Student: What surface does this nanobody cover on the DUF5996 family protein from Macrococcus armenti?

Target: MEKEKETMHMLTQILGNYKPATAFQEPQWAHVMLDITTQGITTGLLHYEDKYFEININLLLHKITVIVDDQSKDLPLEDGTAIKDYYKAISTFLNDKGIHLSINNKLQEMDIKTPFEDDKDHHHYQPDIAVEVLKLKHRI

Starting nanobody: QVQLQESGGGLVQAGGSLRLSCVASGRYISDYAMVWFRQAPGKERKFVAAITWSGAVDAESVKGRFTISRDNAKNTVHLQMNSLKPEDTAVYYCHSHDRFDTDSYWGKGTQVTVSS

Tutor: It covers strands bearing target Tyr52, Glu54, Asn56 and Ile67, and loops bearing Gln39 and Leu45. Numbering is sequential along each chain, without antibody conventions. However plausible, these structures and binding effects are computed, not measured.

Student: Binder Gly55, in CDR2, grazes target Leu45. Does the Gly55Gln variant lose affinity?

Tutor: No, it gains predicted affinity and becomes the current lead. Glutamine packs on target Gly44 and Leu45 and hydrogen-bonds to the Leu45 backbone, probably anchoring CDR2. Binder Glu60 also picks up target Glu49 and Asp50.

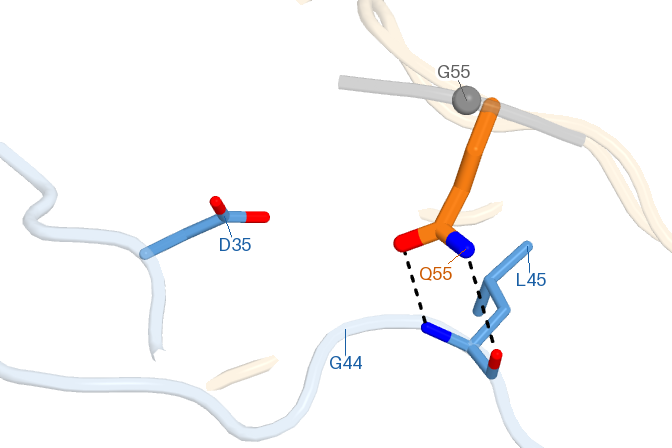
Gly55Gln near target Gly44 and Leu45, with the old side chain gray, the new orange and target residues blue. These views use one predicted model apiece and draw its polar contacts as dashes; only those that persist from model to model count as bonds in the text.

Student: In CDR3, Phe100 rests on target Thr37, Gln39, Gly40 and Asn56 through Asn58. How does Phe100Leu compare with the current lead?

Tutor: It is predicted to bind about as well, so Phe100 stays. Leucine keeps only target Gln39, while binder His95 gains target Asp70. The contacts don't explain why losing the ring costs so little.

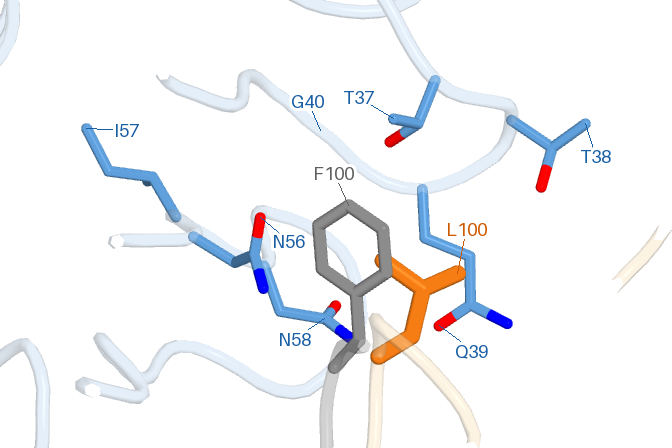
Phe100Leu near target Gln39, Asn56 and Asn58.

Student: CDR3's Asp101 forms a salt bridge with target Lys63, close to the like-charged Asp74. So if I introduce Asp101Glu, does binding go down?

Tutor: No, predicted binding holds steady, and Asp101 stays. Glutamate merely brushes target Leu61 and Lys63. Losing attraction and repulsion together may roughly cancel.

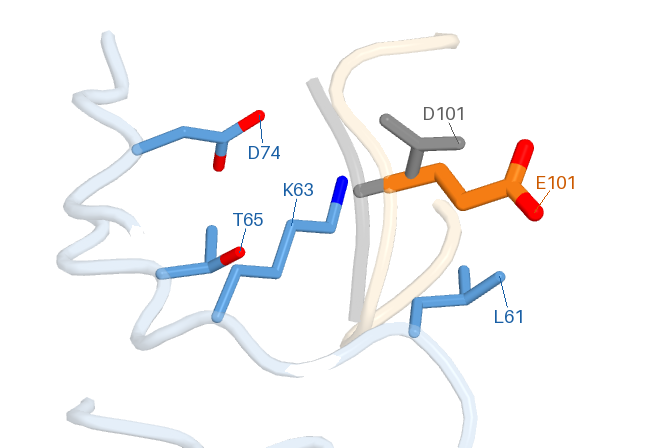
Asp101Glu near target Lys63 and Asp74.

Student: Next come Ile51Leu, Thr52Tyr, Gln55Tyr and Phe100Glu together. The first three old residues touch target Leu45, Ile51 only lightly, and Phe100 lies by target Asn56. Would dropping this variant mean missing a better binder?

Tutor: No, drop it; predicted binding declines sharply, with no reliable pose. The tyrosines may crowd target Leu45, and glutamate may resist burial, but no single edit can be blamed.

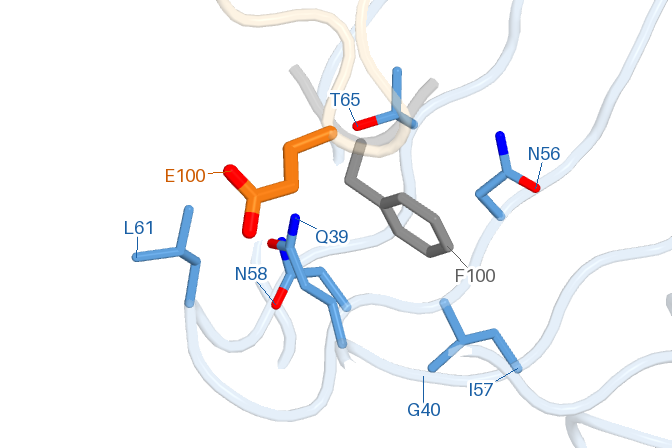
Phe100Glu, laid onto the earlier pose, near target Gln39 and Asn56.

Student: Gln55 holds target Gly44 and Leu45. Is Gln55Met expected to increase affinity?

Tutor: No, a decrease is expected, and the pose becomes uncertain. Methionine cannot donate glutamine's hydrogen bond. Glycine managed without it, though, so bulk lacking a polar anchor may be the trouble.

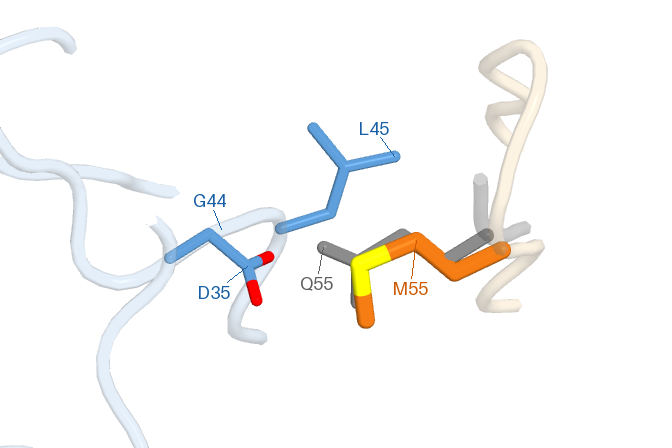
Gln55Met near target Gly44 and Leu45.

Student: Binder Ser54 grazes target Asp35, His97 packs on target Ile67, Arg99 bonds to target Thr42, Glu54 and Asn56, and Phe100 sits by target Gln39. Does combining Ser54Gly, His97Ile, Arg99Ser and Phe100Trp lose affinity?

Tutor: Yes, much predicted affinity is lost, and no dependable pose emerges. Changing so much of CDR3 may disturb its fit, but the culprit is unclear.

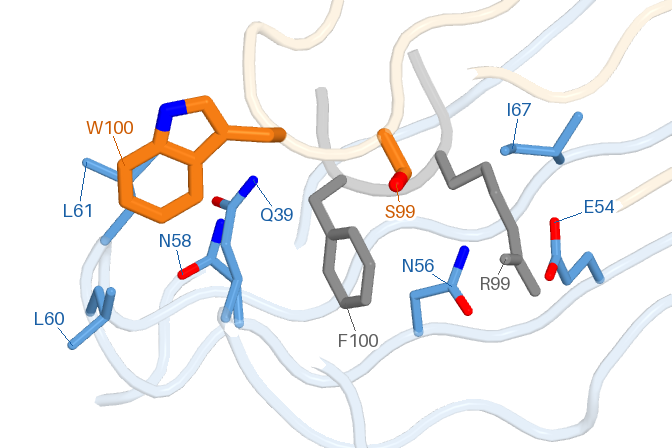
Phe100Trp and Arg99Ser, laid onto the earlier pose, near target Gln39, Glu54 and Asn56.

Student: CDR2's Asp58 skims target His47, and Arg99 has a salt bridge with target Glu54. How does Asp58Ser with Arg99Ser compare?

Tutor: It is predicted to bind more tightly and becomes the current lead. Ser58 still skims target His47. Ser99 hydrogen-bonds to target Glu54 and keeps the backbone bond to Asn56, while binder His97 now reaches target Tyr52 and Glu54. Serine may make room for histidine, though shedding an acid near this acidic surface could also help.

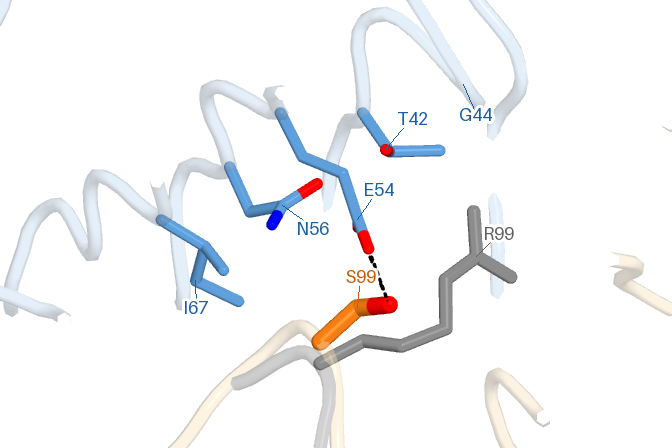
Arg99Ser near target Thr42, Glu54 and Asn56.

Student: CDR2's Thr52 packs on target Leu45. If I introduce Thr52Arg, does binding go down?

Tutor: No, predicted binding goes up, and the edit is kept. Arginine still lies against target Leu45, and adds a hydrogen bond to Thr42 and a salt bridge with Glu54. It likely supplies from CDR2 the charge pairing that Arg99 once provided.

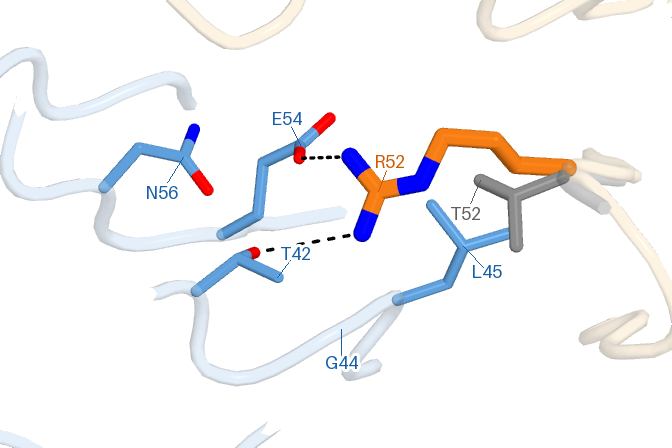
Thr52Arg near target Thr42, Leu45 and Glu54.

Student: Ser58 skims target His47, Ser99 bonds to target Glu54 and Asn56, Phe100 fills the patch around target Gln39, and Asp101 pairs with target Lys63. I'm tempted to skip Ser58Thr, Ser99Arg, Phe100Ile and Asp101Lys as a set. Would I miss a better binder?

Tutor: No, predicted binding declines. Arg99 only packs on target Asn56, Ile100 keeps only target Gln39, and binder His97 loses target Tyr52. Lys101 brings a like charge toward target Lys63. Arg52 may already occupy the place Arg99 needs, but these effects are entangled.

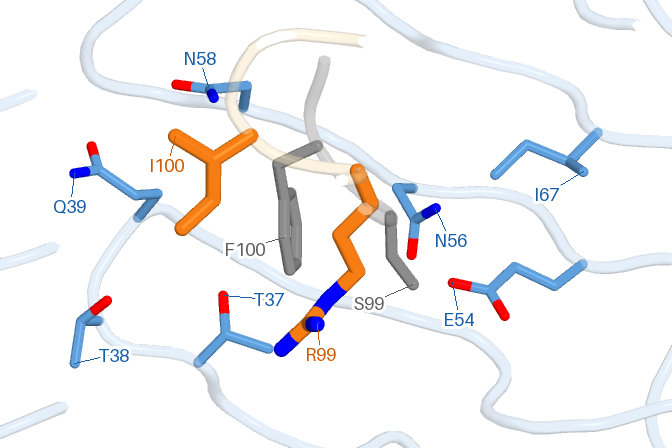
Phe100Ile and Ser99Arg near target Gln39, Glu54 and Asn56.

Student: Starting again from Ser58 by target His47 and Phe100 in its patch, is Ser58Arg with Phe100Met expected to increase affinity?

Tutor: No, little change is expected, and neither is kept. Arg58 hardly engages the target. Flexible methionine retains much of the ring's packing and the backbone bond to target Asn58, so it seems a fair substitute.

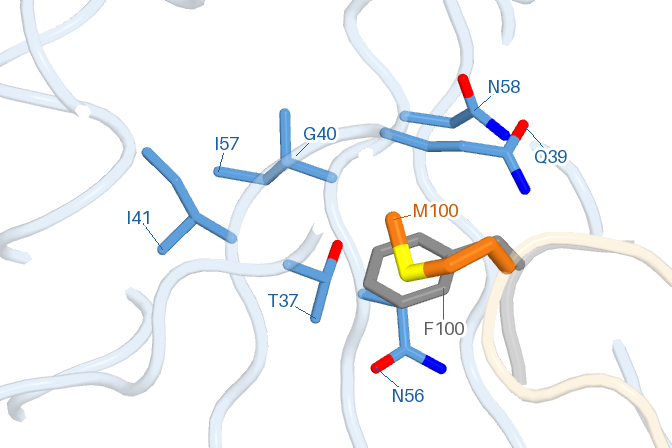
Phe100Met near target Thr37, Gln39 and Asn58.

Student: Arg52 pairs with target Glu54, while His97 bonds to target Tyr52 and Glu54. Does Arg52Thr with His97Gln lose affinity?

Tutor: Yes, the predicted loss is large, with no trustworthy pose. An earlier lead differs from this variant only in having His97, and it docks, which implicates His97Gln. Glutamine can hydrogen-bond, but perhaps cannot match the ring's packing on target Tyr52.

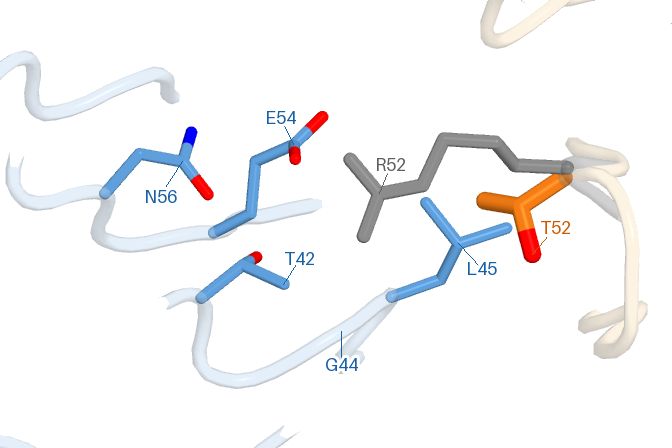
Arg52Thr, laid onto the earlier pose, near target Thr42, Leu45 and Glu54.

Student: CDR3's Thr102 lightly touches target Lys63, Ser72 and Asp74. How does Thr102Leu compare?

Tutor: It is modelled to bind much as the current lead does, so Thr102 stays. Leucine only grazes target Ser72, apparently finding little to bury itself against.

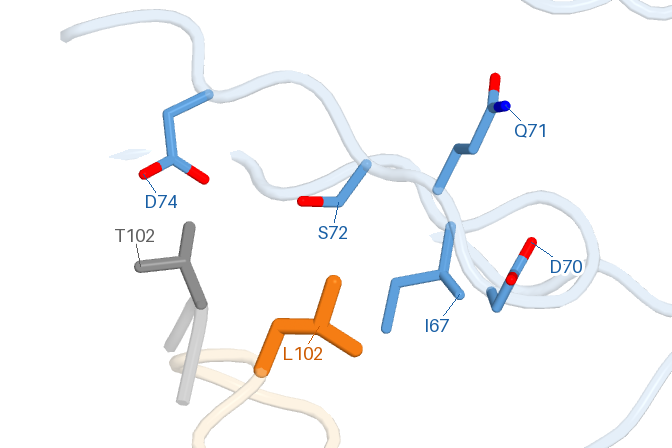
Thr102Leu near target Ile67, Ser72 and Asp74.

Student: Phe100 spans target Gln39 to Asn58, and Asp101 pairs with target Lys63. If I introduce Phe100Tyr and Asp101Pro, does binding go down?

Tutor: No, predicted binding holds steady, and neither is adopted. Tyrosine packs on target Gln39, Asn56 and Asn58, while proline gives up the salt bridge. Binder Arg52 and His97 also lose hydrogen bonds, so the contacts leave this tie unexplained.

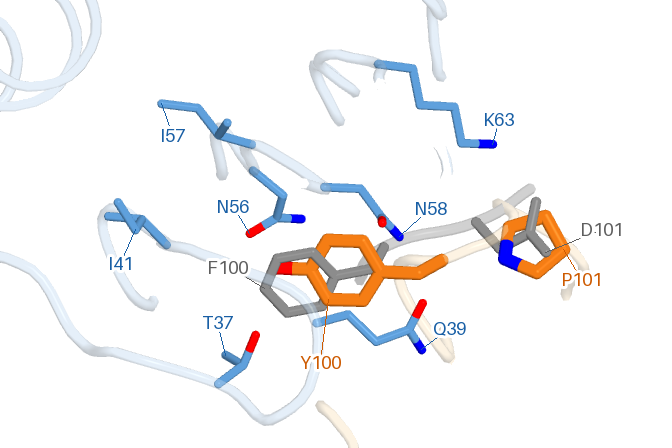
Phe100Tyr and Asp101Pro near target Gln39, Asn56 and Lys63.

Student: CDR1's Ala33 brushes target Tyr52 and Glu54, and Ser99 bonds to target Glu54 and Asn56. Would skipping Ala33Lys with Ser99Asp mean missing a better binder?

Tutor: No, predicted binding falls steeply, and the pose is unresolved. Aspartate would probably repel target Glu54, and lysine may not fit where alanine sits. Either could be responsible.

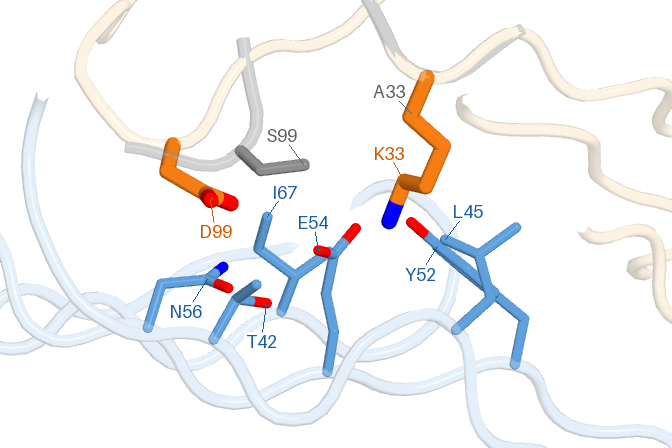
Ser99Asp and Ala33Lys, laid onto the earlier pose, near target Tyr52, Glu54 and Asn56.

Student: CDR2's Trp53 packs on target Thr37 and Thr42, Phe100 fills its patch, Asp101 pairs with target Lys63, and Thr102 grazes target Ser72. Are Trp53His, Phe100Trp, Asp101Thr and Thr102Leu together expected to increase affinity?

Tutor: Yes, an increase is expected, and all are carried forward. His53 and Thr101 make no lasting contact. Trp100 covers the same patch as phenylalanine, without the backbone bond, and Leu102 now packs on target Thr65 and Ile67. Since Thr102Leu alone is neutral, its neighbours may reposition it, but the credit belongs to the set.

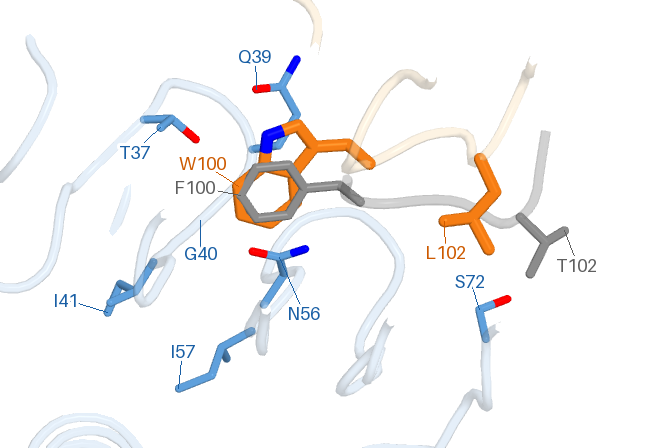
Phe100Trp and Thr102Leu near target Gln39, Asn56 and Ser72.

Student: In CDR2, Ile51 grazes target Leu45 and Ala59 packs on target Asp50. His97 and Ser99 both bond to target Glu54. Does combining Ile51Arg, Ala59His, His97Arg and Ser99Gly lose affinity?

Tutor: Yes, predicted affinity drops greatly, so the current lead stands. Arg51 adds little, and His59 bonds to target Glu49 and Asp50, while binder Glu60 loses both. Arg97 turns toward target Ile67, Asp69 and Asp70, and Gly99 keeps only the backbone bond to target Asn56. Abandoning target Glu54 at both positions plausibly outweighs the new bonds.

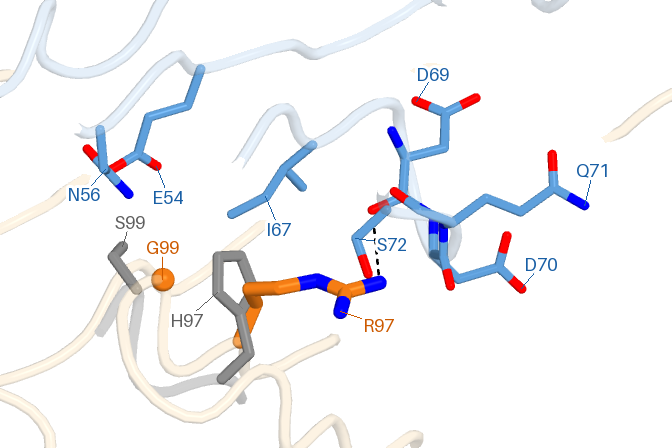
His97Arg and Ser99Gly near target Glu54, Asn56 and Asp70.

Student: Which design comes out best?

Tutor: The one carrying Thr52Arg, Trp53His, Gly55Gln, Asp58Ser, Arg99Ser, Phe100Trp, Asp101Thr and Thr102Leu. It is predicted to bind far better than the start, with a confidently modelled interface.

Final nanobody: QVQLQESGGGLVQAGGSLRLSCVASGRYISDYAMVWFRQAPGKERKFVAAIRHSQAVSAESVKGRFTISRDNAKNTVHLQMNSLKPEDTAVYYCHSHDSWTLDSYWGKGTQVTVSS

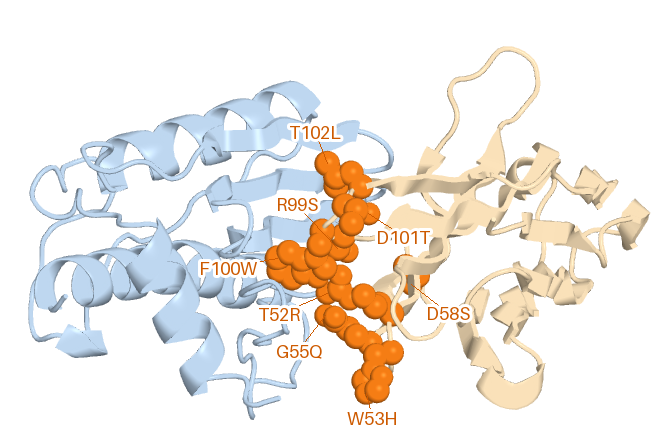
The final complex, with the target pale blue, the binder pale orange and side chains differing from the start as orange spheres.

Student: So what does this target want from a binder?

Tutor: The predictions favor surrounding target Glu54 with partners: a long positive side chain at binder 52, histidine at 97 and a small hydrogen-bonding residue at 99. They favor glutamine at binder 55, which packs on target Leu45 and bonds to its backbone. Framework Phe47 and Glu60 hold the target stretch from Glu49 to Tyr52, though neither is tested by an edit.

Binder 100 accepts several sizeable hydrophobic or aromatic side chains, with tryptophan in the best design. Leucine at 102 reaches target Thr65 and Ile67 only alongside other edits, and the salt bridge from 101 appears dispensable.

The predictions argue against methionine at 55 and against replacing His97. Less firmly, because those edits come in groups, they disfavor acids at 99 or 100, tyrosines crowding target Leu45, and lysine at 33.